The target was the surface-adhesin protein E-like domain-containing protein from Burkholderiaceae.

Target sequence: MRTRNIIGALVVGTSLVAAPAAQAEWIPVQNNYSFNSEHIGIDGPMRAVFVRLDKHGTQGGKRYAYVVFRWQVDCTNWTVDVLSIAKYDANGNMVDSSTAPVGYHQPIQLFPETNGDALAKRVCAISSQKDFP

Starting nanobody, with residues numbered straight along the chain: EVQLVESGGGLVQPGGSLRLSCAASGRFFGVYDMGWFRQAPGQEREFVALISDSGDKTDYSDSAKGRFTISRDNAKNTVYLQMNSLKPEDTGVYFCAAQADFLDRFSYWGQGTQVTVSS

Computed backbone of the complex, before any changes:
């Protein structure tokens, strides 16, 4: 991964290497939910992924503009376990975070036609991190 | 899985007060909005109060406004409903419920605690 700065991609030459040399890319799914194309853990039926929700709110008197979760999706049992939550202001500064204690997991059943179901369908279709668009 | 256990119900005279508690087993980690609902005999379950995952937003039914207060203690994984100025029409089974934002609905429910307001 050749990431210099996520704001800009460096293009060299006229024969386009169309790779922005490295980008973390938020792939939209629905209703202001997206998932990150990088740092996807794949282990059999399990997918560990960063999920973003563009949602304004207030935490401890500070405004936030979006939330990033770390999800572990069980593609066999159709559950999600939320491993961490971080809230960011509009400038990308973290205003709050929480991480699940080690060994303390609570899978949540996903139901049809929810945002979680839509995200799981996309994430569970991924077979390799390197092949992810 | 989140399991929810309500307590604090009982028999009380009109004008009295009760404090309901909802203990959540498992991780309350800023993922769940919490609500209270109630069901009177022969009636459909109705909304009473809602509190956001951080506790910074609350909402109430018209019948609860000014009399009931929802609160939460995330360190103890507990949600409370303080019910003041109770009336016979508040009689019913009170349920605690949890909603993860990404599910768009309350997905976990307690078994309920009976509240009876009678003279």
């Amino acid at each position: 991964m050749r990431t210099r700065n996520i704001i800009g991609a460096l293009v060299v030459g006229t024969s386009l290497v169309a790779a922005p040399a490295a980008q973390a890319e938020w792939i939209p799914v629905q209703n202001n939910y997206s998932f990150n194309s990088e740092h996807i853990g794949i282990d059999g039926p399990m997918r560990a992924v960063f999920v973003r929700l563009d949602k304004h709110g207030t935490q401890g008197g500070k405004r936030y503009a979006y939330v990033v979760f770390r999800w572990q999706v069980d593609c066999t049992n159709w559950t999600v376990d939320v491993l961490s939550i971080a809230k960011y202001d509009a400038n990308g500064n973290m205003v709050d975070s929480s991480t699940a204690p080690v060994g303390y997991h609570q899978p949540i059943q996903l139901f049809p036609e929810t945002n979680g179901d839509a995200l799981a369908k996309r994430v569970c279709a991924i077979s390799s991190q390197k092949d992810f668009p | 899985e989140v399991q929810l256990v309500e307590s604090g119900g009982g028999l009380v005279q009109p004008g009295g007060s009760l404090r309901l508690s909802c203990a959540a087993s498992g991780r309350f980690f800023g993922v769940y909005d919490m609500g209270w609902f109630r069901q009177a005999p022969g009636q459909e379950r109705e909304f009473v109060a809602l509190i956001s995952d951080s506790g910074d937003k609350t909402d109430y039914s018209d019948s609860a406004k000014g009399r009931f207060t929802i609160s939460r203690d995330n360190a103890k994984n507990t949600v409370y409903l303080q019910m003041n100025s109770l009336k016979p029409e508040d009689t019913g089974v009170y349920f605690c419920a949890a909603q993860a934002d990404f599910l768009d609905r309350f997905s976990y429910w307690g078994q309920g605690t009976q509240v009876t307001v009678s003279s």

Every structure and outcome below was computed, not measured: each verdict on binding is a prediction that rests on how favorable the modelled interface looked.

The first design carried R27A/S54R/L103R. In the starting nanobody, R27 in CDR1 formed a salt bridge with the target's D81, packed against the target's A100 and Y104, and hydrogen-bonded through its side chain to the backbone of Y104. S54 in CDR2 sat lightly against T58, Q59 and K87, and L103 in CDR3 lay near I108, Q109, L110 and T114. The model said R27A/S54R/L103R would weaken the interface with the target, so the starting design remained the incumbent. The new side chains could not be placed reliably. Alanine has no charge to pair with D81, which may be part of the cause, but three mutations came together and none can be blamed alone.

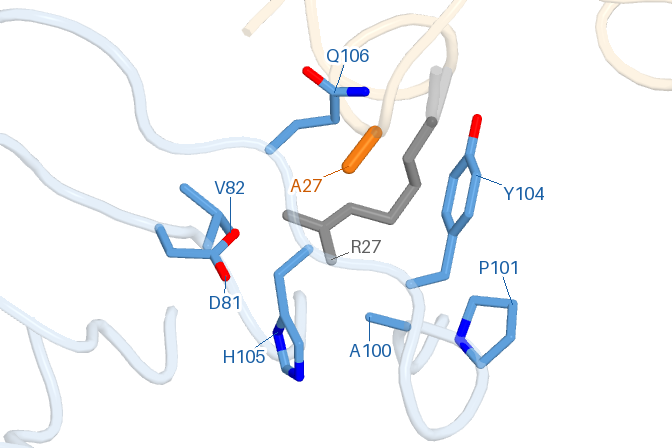
R27A, with target residues D81, V82, A100, P101, Y104, H105 and Q106; the old side chain is gray, the new one orange and the target's residues blue. These views use one predicted model apiece and draw its polar contacts as dashes; the text goes by what most predictions agree on, which may be fewer bonds.

Next came D104Y, a single mutation in CDR3. D104 had hydrogen-bonded to the target's N115. Variant D104Y, scored against the target: a predicted loss in affinity. The incumbent stayed. No trustworthy contacts were modelled for Y104, but tyrosine is far bulkier than aspartate, and this spot may have had little room for it.

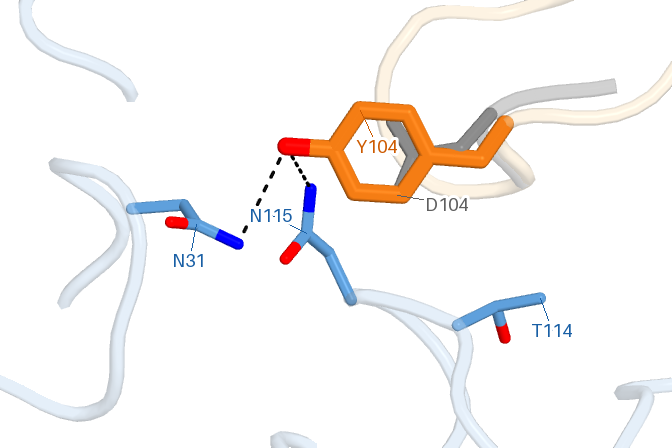
D104Y, with target residues N31, T114 and N115.

The next design joined G30A in CDR1 to Y108F in CDR3. G30 had no lasting contact with the target, and Y108 only brushed I108 and Q109. Against the incumbent, G30A/Y108F was predicted to leave the binder essentially unchanged, and it was not carried forward. A30 came lightly up to the target's K87, while F108 packed on I108, as did the binder's L103. R27 gained contact with P101 but lost its salt bridge to D81 and its bond to the backbone of Y104. These gains and losses may simply have offset each other.

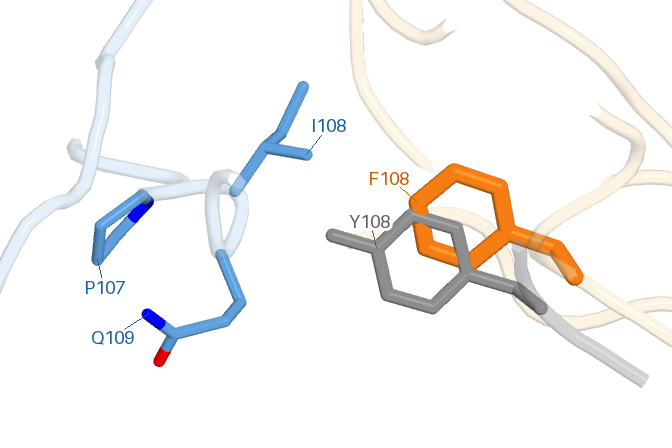
Y108F, with target residues P107, I108 and Q109.

L103F/S107A/Y108F put three mutations into CDR3. L103 lay near I108, Q109, L110 and T114, S107 skimmed F111, and Y108 skimmed I108 and Q109. The model said this combination would weaken the interface with the target, and the incumbent stood. The altered loop had no dependable placement. Y108F had just appeared in a design predicted to be neutral, so suspicion falls more on the other two. Phenylalanine is larger than leucine and may have fitted poorly at 103, though nothing here isolates it.

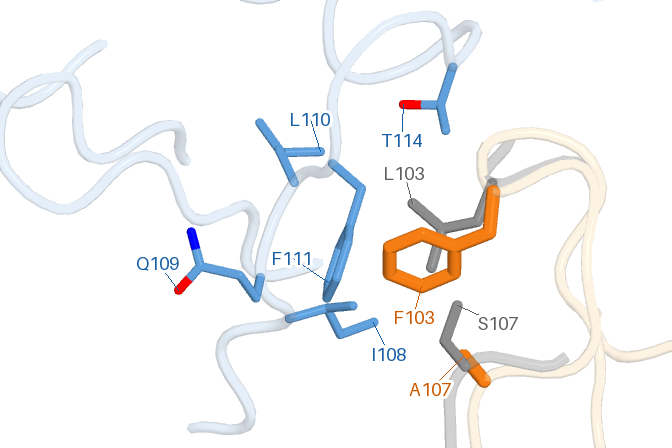
L103F and S107A, with target residues I108, Q109, L110, F111 and T114.

G26W/V31L enlarged two side chains in CDR1. G26 had touched Y104 and Q106 lightly, and V31 had packed on I85. Variant G26W/V31L, scored against the target: no real change in predicted affinity. The incumbent stayed. W26 found no lasting partner. L31 kept I85 and added F69, as one might expect of a larger nonpolar side chain. R27 again reached P101 but gave up D81 and the backbone of Y104.

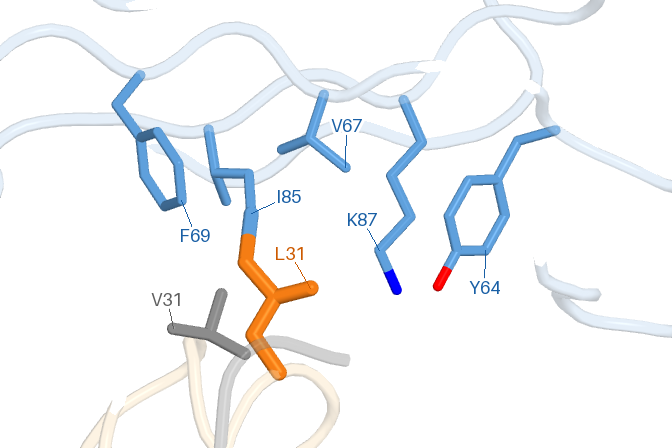
V31L, with target residues Y64, V67, F69, I85 and K87.

V31D/Y32V/L103I returned to V31, which packed on I85, and to L103, near I108, Q109, L110 and T114. It also changed Y32, which touched I108 lightly. Against the incumbent, this design was predicted to be a poorer binder, so it was dropped. Its contacts could not be modelled with confidence. Placing a charged aspartate where valine had met the nonpolar I85 is a plausible cause, but the three mutations were not tested apart.

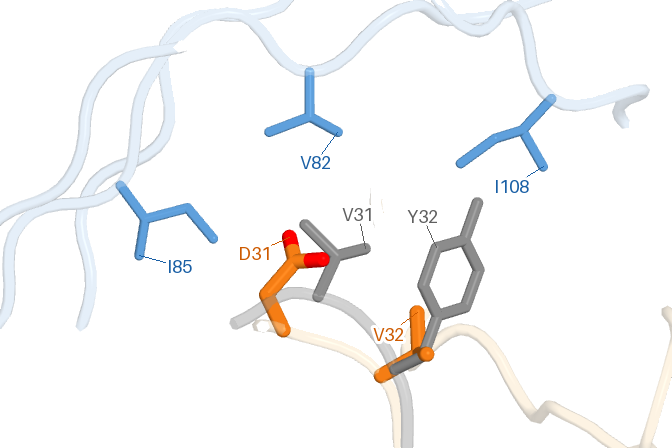
V31D and Y32V, with target residues V82, I85 and I108.

D56G/D104N paired a CDR2 mutation with one in CDR3. D56 had rested lightly near T58 and Q59, and D104 had hydrogen-bonded to N115. The model said D56G/D104N would leave the interface with the target about as strong as before, and the incumbent was kept. G56 had no lasting contact, while N104 preserved the hydrogen bond to N115. Asparagine is polar and close to aspartate in size, which probably explains why the bond survived. F102 lost its packing on L110.

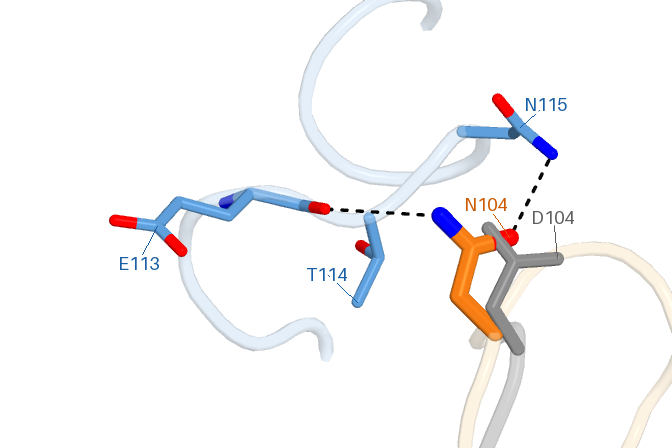
D104N, with target residues E113, T114 and N115.

S107E tested a CDR3 position where serine had only grazed the target's F111. Variant S107E, scored against the target: virtually no change in predicted affinity. It was not carried forward. E107 made no steady contact. Elsewhere, L103 packed on I108, but R27 lost its bond to the backbone of Y104, and F102 lost both its packing on L110 and a backbone bond with N115. The contacts do not show why those losses carried no predicted cost.

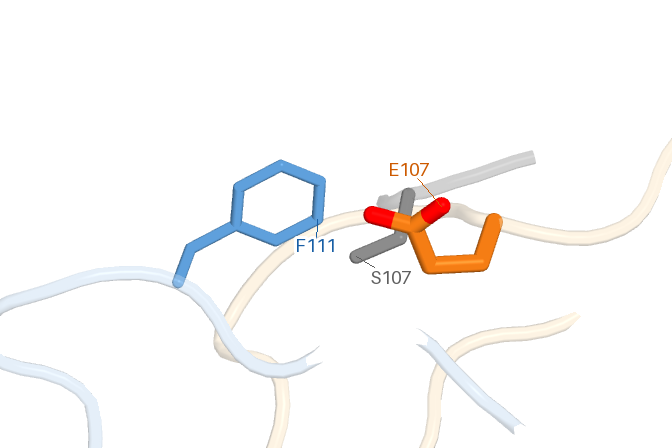
S107E, with target residue F111.

D53E/A100Y changed one residue in CDR2 and one in CDR3. D53 had touched K87 lightly, and the binder's A100 had no steady contact. Against the incumbent, D53E/A100Y was predicted to be a better binder, and it became the new incumbent. E53 packed on K55, formed a salt bridge with it and hydrogen-bonded to Y64, while Y100 packed on V82 and I108. The whole pose shifted: the backbone of E1 now bonded to Y104, and R27 traded D81 and Y104 for T99. A negative charge facing lysine and an aromatic ring against nonpolar residues both make sense, but their shares cannot be separated.

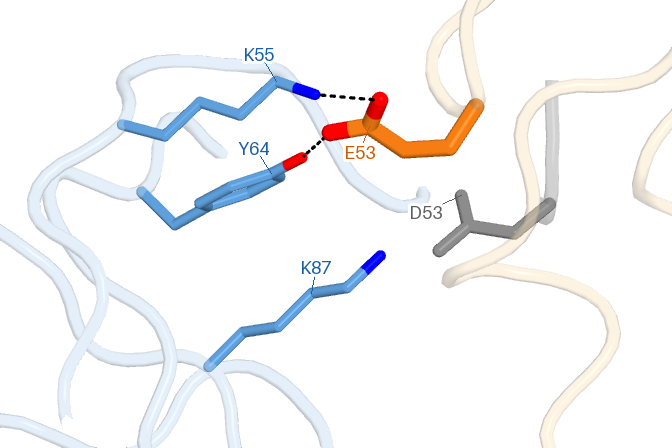
D53E, with target residues K55, Y64 and K87.

V31A was made alone in this new incumbent, where V31 packed on I85. The model said V31A would strengthen the interface with the target, and it was carried forward. A31 still packed on I85. R27 recovered its salt bridge with D81 and its packing on Y104, giving up T99 and P101, and D104 now packed on T114. The smaller side chain may have let its neighbors settle better, although the contacts do not prove it.

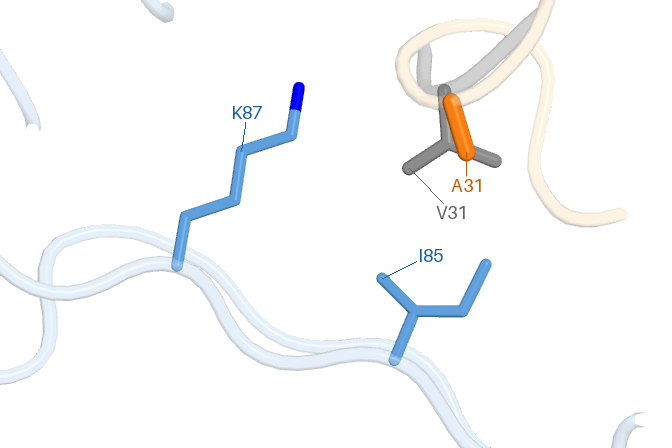
V31A, with target residues I85 and K87.

R27V/E53Y changed two charged residues. R27 held D81 in a salt bridge, hydrogen-bonded through its side chain to the backbone of V82, and packed on the target's A100 and Y104. E53 held K55 and bonded to Y64. Variant R27V/E53Y, scored against the target: a predicted loss in affinity. The incumbent stayed. V27 barely met A100 and P101, while Y53 bonded to the backbone of K55 and packed on K55, Y64 and V67. Both mutations removed a charge opposite to that of its target partner, which probably hurt, though the two were not separated.

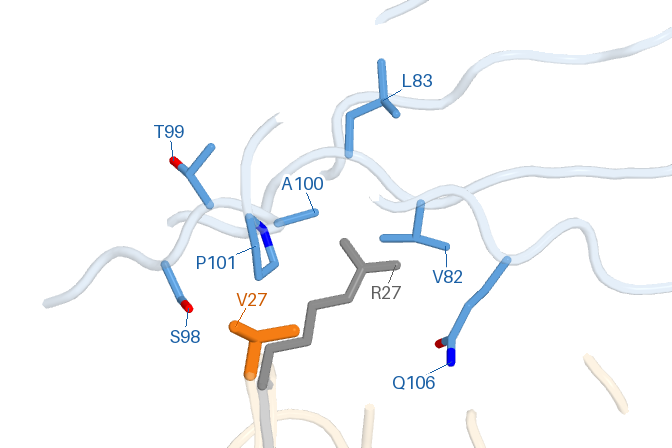
R27V, with target residues V82, L83, S98, T99, A100, P101 and Q106.

F28M/A31K/F102M reached into the hydrophobic contacts. F28 in CDR1 packed on V82, S84, I85, S98, T99 and A100, and A31 packed on I85. F102 in CDR3 packed on Y33, W71, V80, V82 and G116, with backbone bonds to Y33 and G116. Against the incumbent, this design was predicted to be a much poorer binder, and it was set aside. Its new contacts could not be trusted. Methionine is nonpolar but not aromatic, so losing two rings may have mattered; a lysine beside I85 arrived in the same step.

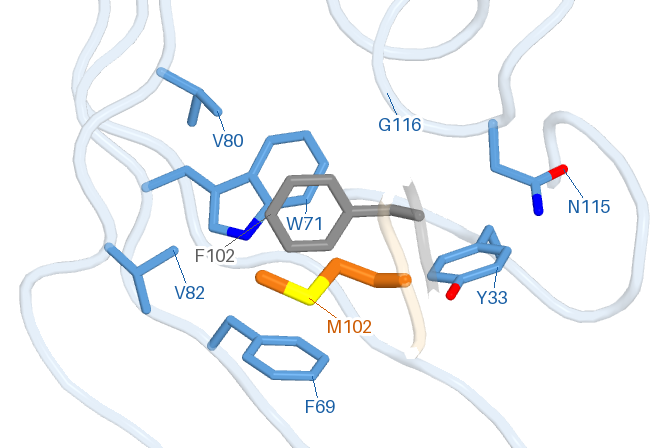
F102M, with target residues Y33, F69, W71, V80, V82, N115 and G116.

F102W/D104N kept an aromatic residue at 102, where phenylalanine had the contacts just described, and replaced D104, which packed on T114. The model said F102W/D104N would weaken the interface with the target, and the incumbent held. Yet W102 kept the backbone bonds and packed more widely, adding F69, I108 and L110. N104 had no steady contact, and R27 lost D81. Tryptophan's extra bulk may have carried a cost that the contacts do not reveal.

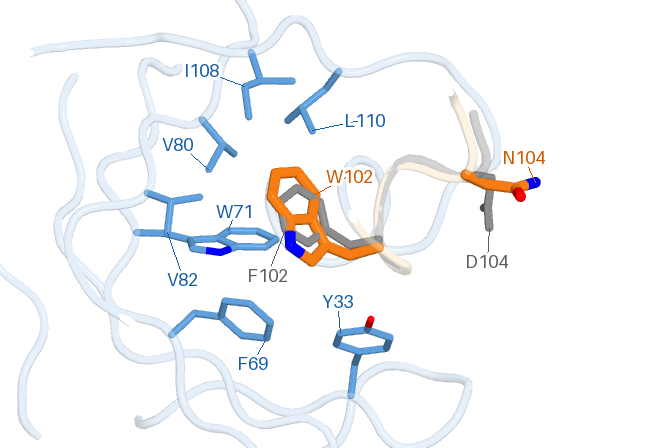
F102W and D104N, with target residues Y33, F69, W71, V80, V82, I108 and L110.

G30D/D33L/D104N combined two CDR1 mutations with one in CDR3. G30 had a backbone bond to K87, D33 barely met K55, and D104 packed on T114. Variant G30D/D33L/D104N, scored against the target: a large predicted gain in affinity. It became the incumbent. D30 kept the backbone bond, added a salt bridge with K87 and hydrogen-bonded to Q59, despite sitting near the like-charged D96. L33 still barely met K55. N104 packed on T114 and hydrogen-bonded to both the backbone and side chain of N115. R27 reached P101 but lost D81, S54 packed on T58, D101 packed on L53, F28 lost T99, and A31 lost I85. Opposite charges at D30 and K87 offer a likely reason, but credit belongs to the set.

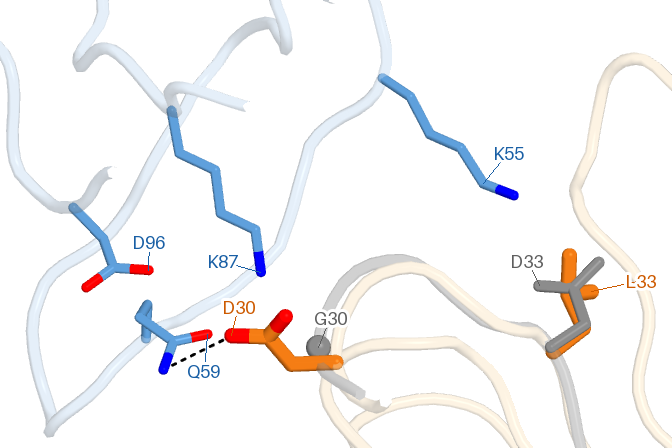
G30D and D33L, with target residues K55, Q59, K87 and D96.

D101V/F102W changed neighbors in CDR3. D101 hydrogen-bonded to Y33, packed on Y33 and L53, and formed a salt bridge with K55. F102 packed on Y33, W71, V82, L110 and G116, with backbone bonds to Y33, N115 and G116. Against the incumbent, D101V/F102W was predicted to be a far poorer binder, and it went no further. No reliable contacts were modelled. Valine cannot replace aspartate's charge opposite K55, a probable part of the loss.

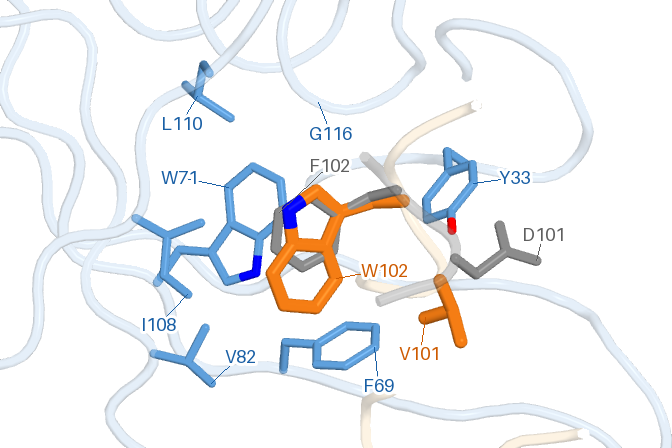
F102W and D101V, with target residues Y33, F69, W71, V82, I108, L110 and G116.

D30S/N104W altered two of the incumbent's newer residues: D30, joined to K87 and Q59, and N104, bonded to N115 and packed on T114. The model said D30S/N104W would greatly weaken the interface with the target, so the incumbent stayed. S30 still hydrogen-bonded to K87 but had no charge for a salt bridge, and it lost Q59. W104 kept only T114, and F102 lost its backbone bond with N115. The loss of polar partners at both sites fits the prediction, without showing which counted more.

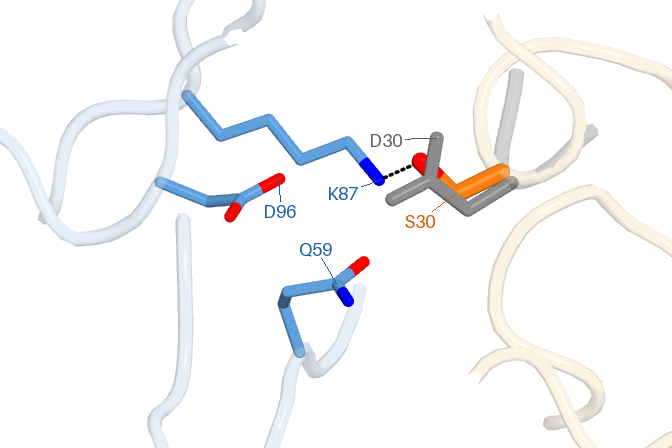
D30S, with target residues Q59, K87 and D96.

Y100F/D101P/F102W changed three consecutive CDR3 residues. Y100 packed on F69, V82 and I108, D101 held K55 and Y33, and F102 had the broad packing and backbone bonds already described. Variant Y100F/D101P/F102W, scored against the target: a large predicted loss in affinity. It was not carried forward. The new contacts were too uncertain to read. Proline, like valine, lacks the charge that faced K55, though the other two mutations may have contributed.

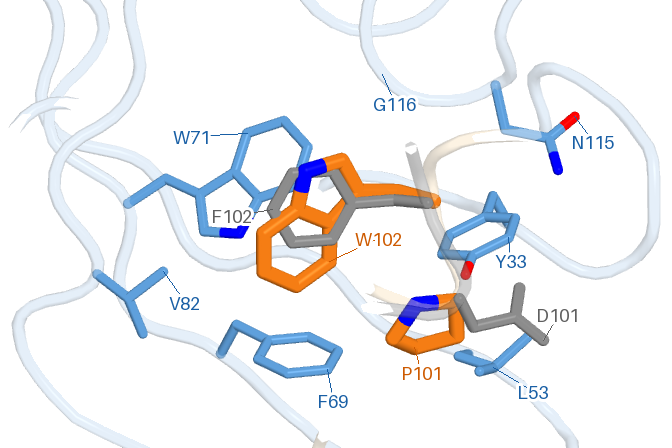
F102W and D101P, with target residues Y33, L53, F69, W71, V82, N115 and G116.

The best design overall was therefore the one set by G30D/D33L/D104N, which also carried V31A, D53E and A100Y. It was predicted to bind far more strongly than the starting nanobody.

Final nanobody: EVQLVESGGGLVQPGGSLRLSCAASGRFFDAYLMGWFRQAPGQEREFVALISESGDKTDYSDSAKGRFTISRDNAKNTVYLQMNSLKPEDTGVYFCAAQYDFLNRFSYWGQGTQVTVSS

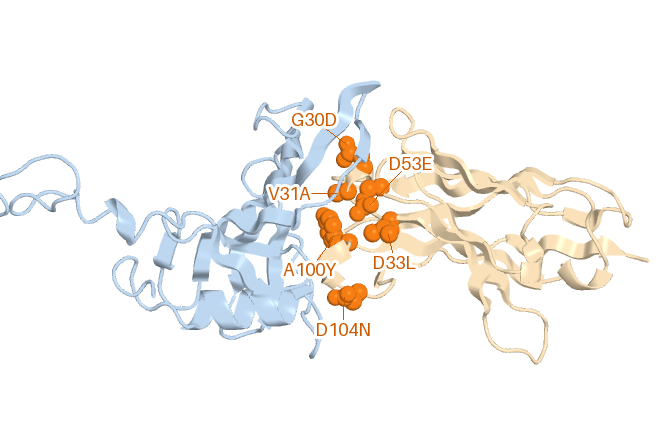
The whole final complex, with the target pale blue, the binder pale orange, and the side chains that differ from the start shown as orange spheres.

What, then, does this target want from a binder? The predictions favor an aromatic center, with F102 against Y33, W71, V82 and L110, supported by F28 and Y100. Phenylalanine looked best at 102: every design with tryptophan or methionine there was predicted to be worse, although always alongside other mutations. Around that center, the target's lysines favor acids: D101 and E53 toward K55, and D30 toward K87. Designs that removed these charges fared worse, again never in isolation.

Position 104 favors a small polar residue that can reach N115. Aspartate and asparagine both served, while tyrosine alone was predicted to hurt and tryptophan appeared in a large loss. Position 31 favors a small nonpolar residue, with alanine the clearest single gain; charged residues there appeared only in losing designs. R27 seems worth keeping, since both designs that replaced it were predicted to be weaker, but its salt bridge with D81 is not essential, being absent from the final model. L103 is also best left alone for now, because every design that changed it lost ground, though always in company. The main things to avoid are bulk at 104, lost acids opposite the lysines, and substitutions for F102.